Mutations in a nanobody against a blue copper domain protein

The target was a blue (type 1) copper domain-containing protein from Myxococcota. Its site comprised the loop residues P50 to A53, T55, M57, P72 to H75 and H109, and the strand residues G110 and F111. All structures and binding effects described here were computed, and none were measured.

Target sequence: MRLPLALSVLLATTACGGDDGGGTAVDAPSSTVARVQCGGATIAGTVTAPGFAFTPMATTISVGQVVQFMMPATHNAISDEGLFTADFNATVCYRFDAARTYPFHCGPHGFTGTIVVQ

Starting nanobody sequence: QVQLQESGGGLVQAGGSLKLSCTASGLTSSIVELGWFRQIARKKREFVASITISDGITNYLDSVKGRFIISRDDAKNTLYLQMNSLKPEDTAVYYCAAYLKIYVGGRIIELDYWGQGTQVTVSS

Numbering is sequential along each chain, not by an antibody scheme. Both chains have a position 52, so target residues are marked as such. Each mutant was built on and compared with the template, the best design up to that point.

Mutant 1. The mutations were I to T at position 53 (CDR2) and L to T at position 111 (CDR3). I53 had no persistent target contact, and L111 grazed target T74. Following these mutations, the nanobody was predicted to bind more strongly, and both were kept. The threonines were more polar, but contacts were essentially unchanged and did not explain the gain.

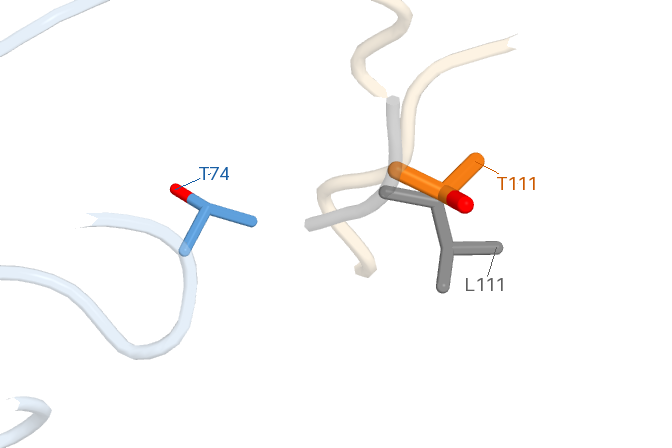
L to T at position 111 beside target T74, with the old side chain gray, the new one orange and target residues blue. In every panel, a dashed line is a polar contact in that particular model; the text counts only contacts that most of the models share.

Mutant 2. E was changed to S at position 33 (CDR1), where glutamate had packed against target F52 and hydrogen-bonded to its backbone. The mutant was modelled as a greatly improved binder and became the template. S33 kept the bond and packed against target G51. Nanobody S50 also bonded to that backbone and Y99 engaged target P50, while W114 left target H109. A small, neutral side chain probably let the target loop settle closer.

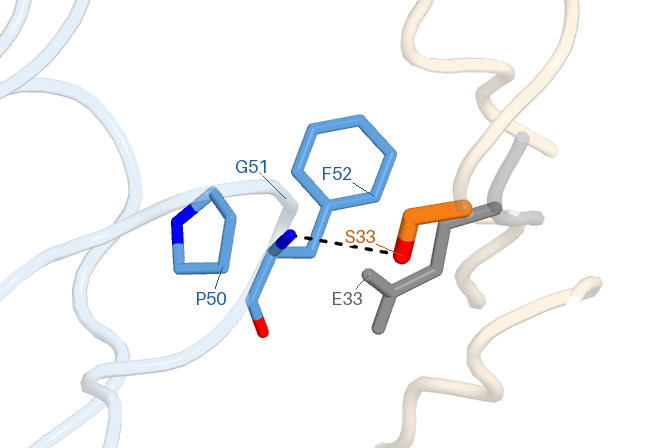
E to S at position 33, with target P50, G51 and F52.

Mutant 3. Y was changed to E at position 99 (CDR3). The tyrosine had lain against target P50, G51, F52, T74 and H75, hydrogen-bonding to T74. The predicted outcome was a gain in binding, and E99 was retained. It packed against target F52, T74 and H75 and bonded to both T74 and H75. In this template, the added bond may have outweighed the lost ring packing.

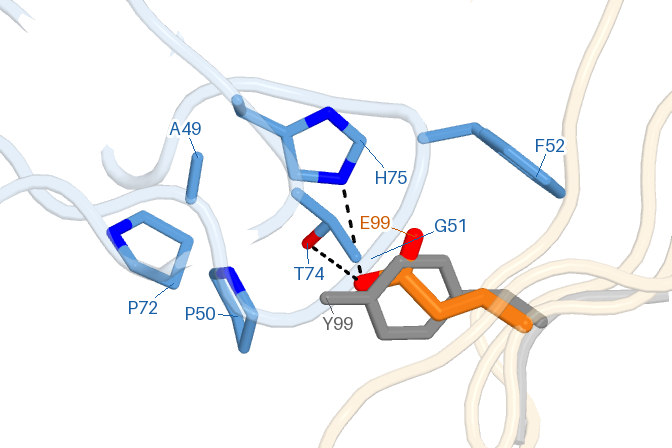
Y to E at position 99, with target P50 to F52, T74 and H75.

Mutant 4. The mutations were T to F at position 52 (CDR2), and I to E at 109 and D to E at 112 (both CDR3). Of the old residues, only D112 had lasting contacts, packing against target F52 and hydrogen-bonding to target H109. Following these mutations, predicted binding was stronger, and all three were carried forward. The new phenylalanine covered target P50, G51 and A53, E112 bonded to and packed against target H109, and E109 stayed clear. The added nonpolar contact plausibly helped, although this mutant could not separate the three effects.

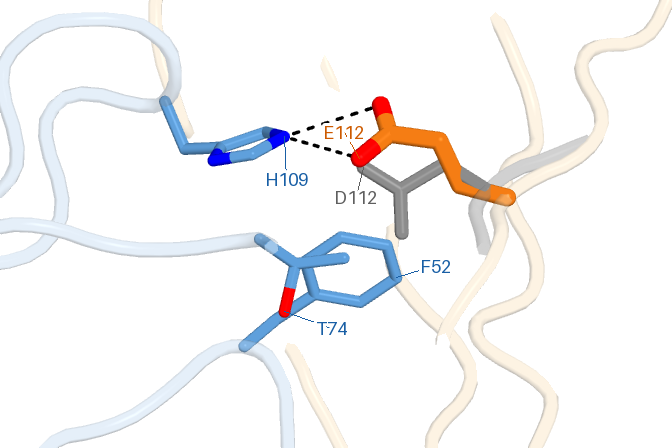
D to E at position 112, with target F52, T74 and H109.

Mutant 5. A was changed to L at position 97 (CDR3), where alanine had packed against target F52. The mutant was modelled as a severely compromised binder and was discarded. L97 met the same residue and gained no other partner, suggesting that its bulk crowded the space for the target's ring.

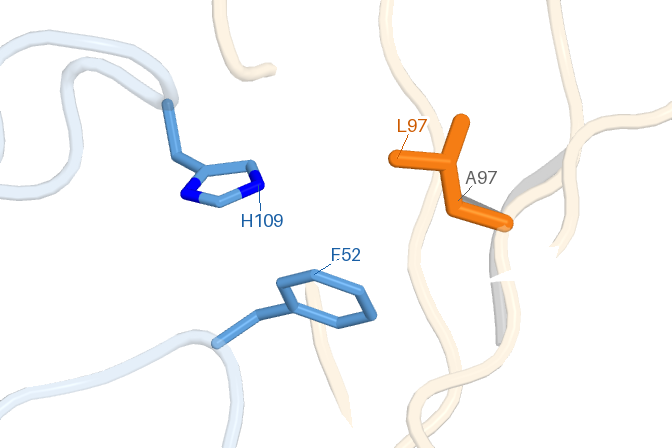
A to L at position 97, with target F52 and H109.

Mutant 6. The mutations were L to I at position 34 (CDR1) and A to I at position 97. L34 had only brushed target F52, whereas A97 had packed against it. The predicted outcome was a large loss of binding, and neither was kept. No reliable binding arrangement emerged. Crowding at 97 would agree with mutant 5, but I34 may also have contributed.

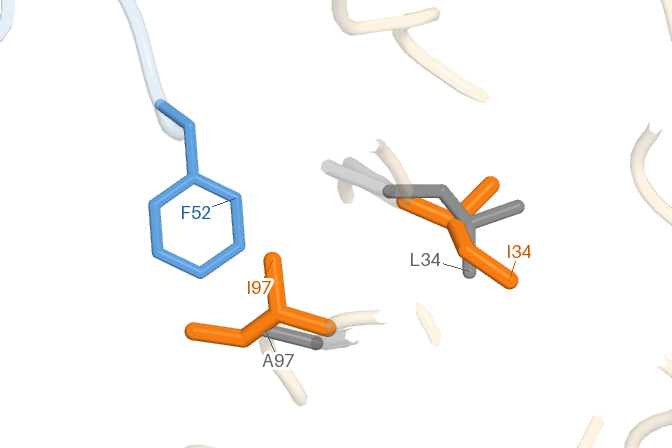
L to I at position 34 and A to I at 97, with target F52.

Mutant 7. The mutations were S to I at position 33, F to W at 52 and A to G at 97. S33 had bonded to the backbone of target F52, A97 had packed against that residue, and nanobody F52 had covered target P50, G51 and A53. Following these mutations, predicted binding was far weaker, and the template stood. The complex could not be modelled with confidence. A lost hydroxyl, a larger ring or a missing methyl group could each have been responsible.

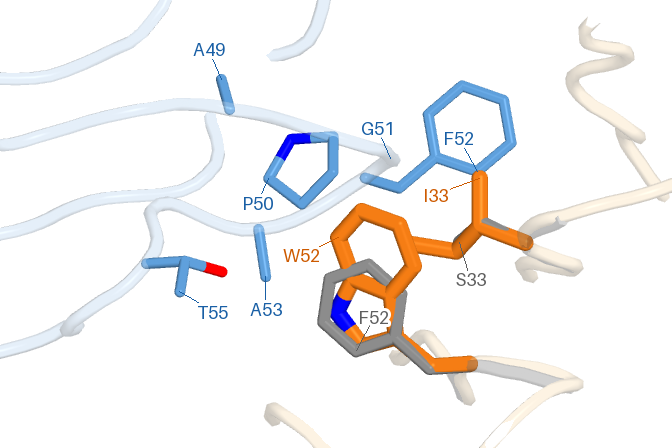
S to I at position 33 and F to W at 52, overlaid on the template's pose, with target A49 to A53 and T55.

Mutant 8. E was returned to Y at position 99. The glutamate had contacted target G51, F52, T74 and H75, bonding to the last two. The mutant was modelled as roughly equivalent to the template, which kept E99. Tyrosine lost the bond to target H75 but reached target P50, and nanobody E112 gained packing against target F52. Packing apparently offset the lost bond here, so the advantage seen in mutant 3 seemed to depend on the surrounding residues.

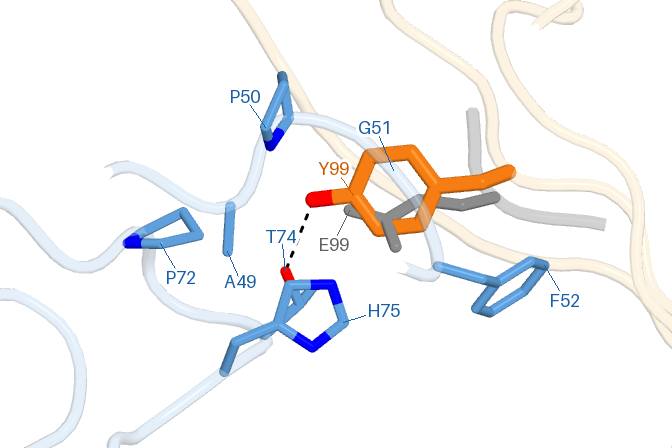
E to Y at position 99, with target P50 to F52, T74 and H75.

Mutant 9. The mutations were F to Y at position 52, A to L at 97 and E to K at 99. The old residues had contacted, respectively, the target loop around G51, target F52, and a patch including target T74 and H75. The predicted outcome was a large loss of binding, and all were rejected. No dependable pose was found. L97 had been damaging alone, so the effects of the added hydroxyl and the reversed charge remained unknown.

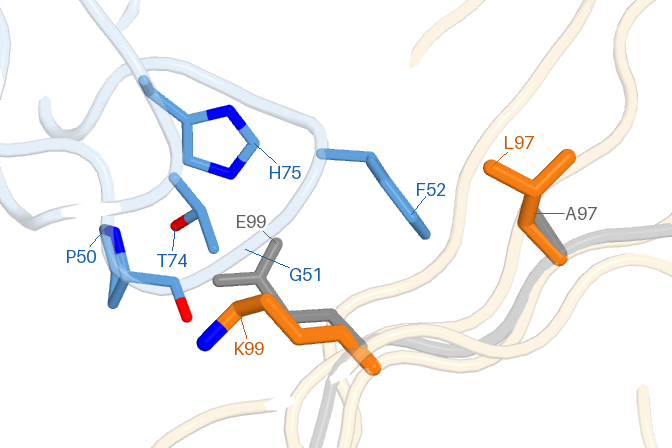
A to L at position 97 and E to K at 99, overlaid on the template's pose, with target P50 to F52, T74 and H75.

Mutant 10. The mutations were F to I at position 52, which had covered target P50, G51 and A53, and E to Y at 99, which had bonded to target T74 and H75. Following these mutations, predicted binding was weaker, and neither was adopted. I52 only skimmed the loop, and nanobody N59 lost contact with target A53. Y99 sat as in mutant 8, where it had been neutral, so the loss probably came from removing the broad aromatic face at 52.

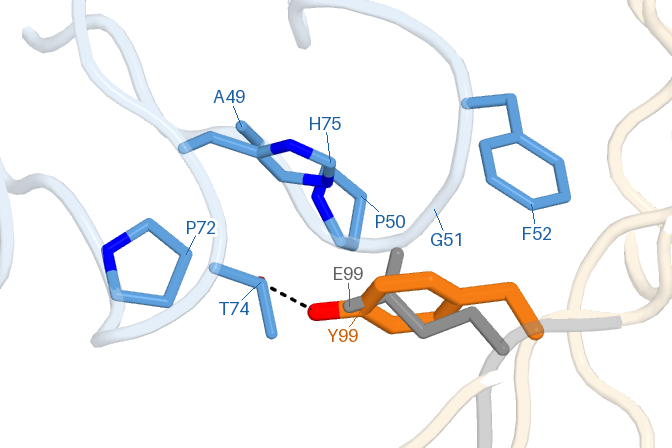
E to Y at position 99, with target P50 to F52, T74 and H75.

Mutant 11. The mutations were S to A at position 50 (CDR2) and E to D at 112. S50 had bonded to the backbone of target F52, and E112 to target H109. The mutant was modelled as about equal to the template, which was retained. A50 still packed against target F52, and D112 kept the histidine bond. Nanobody N59 now bonded to the backbone of target F52, perhaps standing in for the serine, while E99 lost contact with target G51.

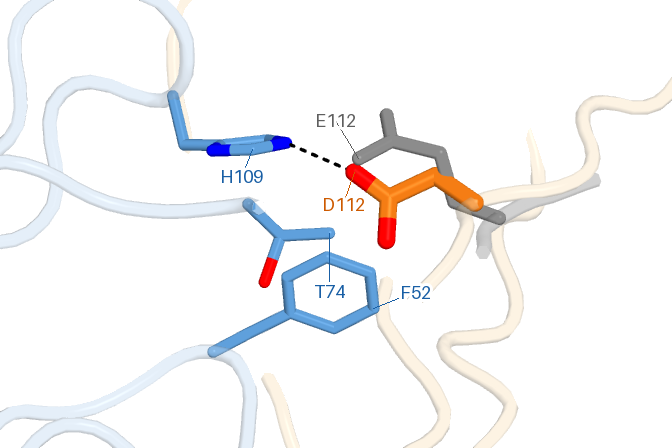
E to D at position 112, with target F52, T74 and H109.

Mutant 12. S was returned to E at position 33, where serine had packed against target G51 and bonded to the backbone of target F52. The predicted outcome was a large loss of binding, and S33 stayed. The mutant had no trustworthy pose, although the starting design had accommodated glutamate. Together with mutant 2, this suggested that a long, charged side chain fitted poorly against the loop.

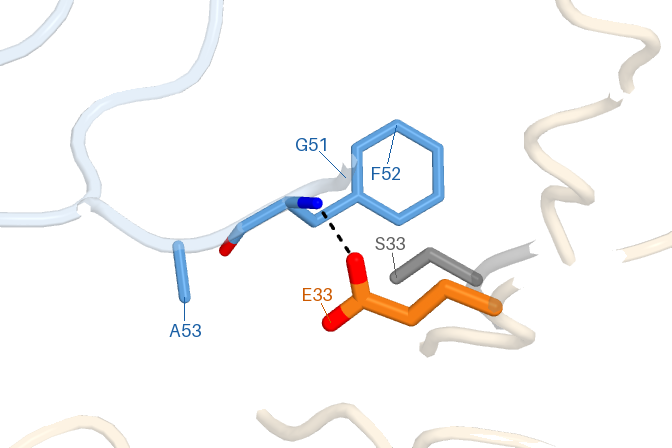
S to E at position 33, with target G51, F52 and A53.

Mutant 13. The mutations were L to S at position 34, F to S at 52 and A to P at 98 (CDR3). L34 and A98 had lightly touched target F52, and nanobody F52 had covered the target loop. Following these mutations, predicted binding was far weaker, and none was kept. S34 remained marginal, S52 and P98 made no stable contact, and E99 lost its packing against target T74 and H75. Loss of the ring, a disturbed nanobody core and a proline-distorted CDR3 were all possible causes.

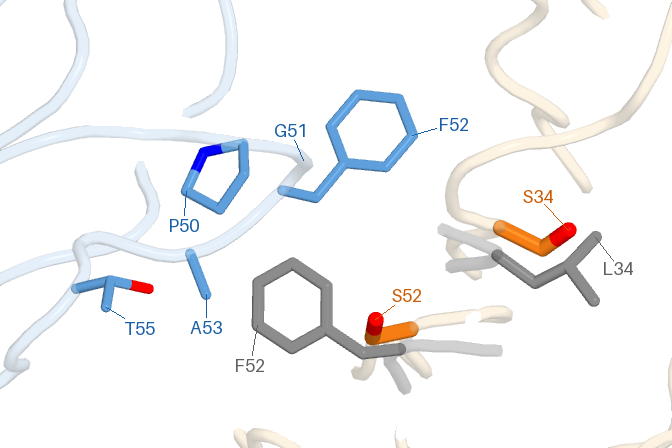
L to S at position 34 and F to S at 52, with target P50 to A53 and T55.

Mutant 14. The mutations were V to L at position 32 (CDR1) and S to M at 33. V32 had grazed target P50, and S33 had bonded to the backbone of target F52. The mutant was modelled as a much poorer binder and was set aside. Its placement on the target was uncertain. Methionine fitted the pattern of larger residues faring badly at 33, although L32 was not tested alone.

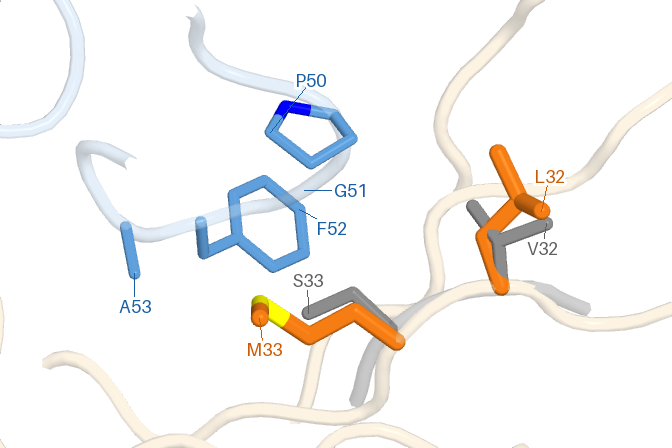
V to L at position 32 and S to M at 33, with target P50 to A53.

Mutant 15. The mutations were N to W at position 59 (CDR2) and E to S at 110 (CDR3). N59 had packed against target A53 and M57, and E110 had brushed target P72, A73 and T74. The predicted outcome was a loss of binding, and the template was unchanged. W59 kept the same partners and S110 packed against target T74, so the contacts offered no clear explanation.

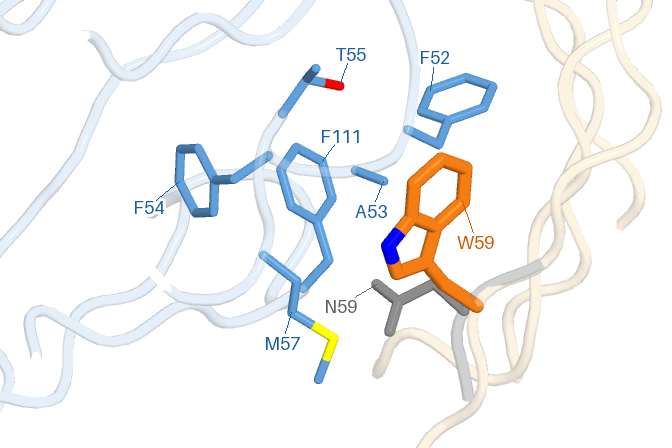
N to W at position 59, with target F52 to T55, M57 and F111.

Mutant 16. S was changed to P at position 50, where serine had packed against target F52 and bonded to its backbone. Following this mutation, predicted binding was far weaker, and it was rejected. The proline kept the packing but not the bond, and nanobody N59 left target A53. Since alanine had been tolerated in mutant 11, proline probably did further harm by distorting the nanobody backbone.

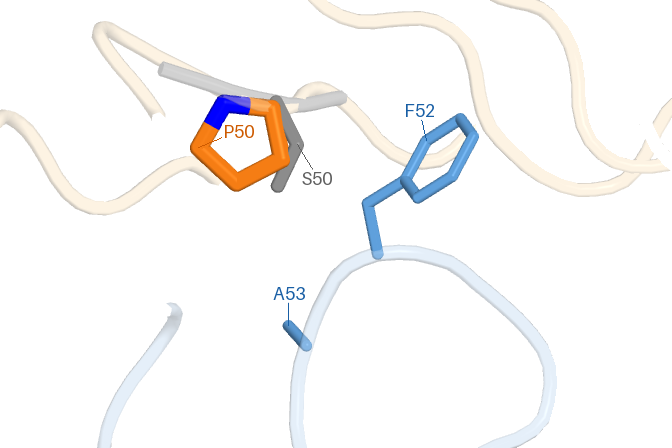
S to P at position 50, with target F52 and A53.

The best design was mutant 4, carrying S33, F52, T53, E99, E109, T111 and E112. It was predicted to bind far more strongly than the starting nanobody, with a confidently modelled interface.

Final nanobody sequence: QVQLQESGGGLVQAGGSLKLSCTASGLTSSIVSLGWFRQIARKKREFVASIFTSDGITNYLDSVKGRFIISRDDAKNTLYLQMNSLKPEDTAVYYCAAELKIYVGGRIEETEYWGQGTQVTVSS

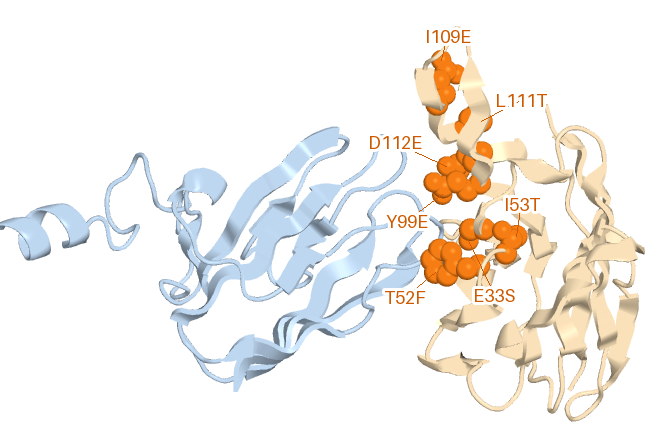
The final complex, with the target pale blue, the nanobody pale orange and side chains that differ from the start as orange spheres.

Overall, the predictions favored a close fit around target F52, with small nanobody residues beside it: serine at 33, alanine at 97, and serine at 50, or alanine in the one combination tried. They favored phenylalanine at nanobody position 52 over target P50, G51 and A53, a hydrogen-bonding glutamate or tyrosine at 99 facing target T74 and H75, and an acidic residue at 112 facing target H109. Framework F37 packed against target F52 and H109, and F47 against target G110 and F111, but neither was varied. The predictions argued against larger residues at 33 or 97, proline at 50 and, less directly, loss of the ring at nanobody position 52.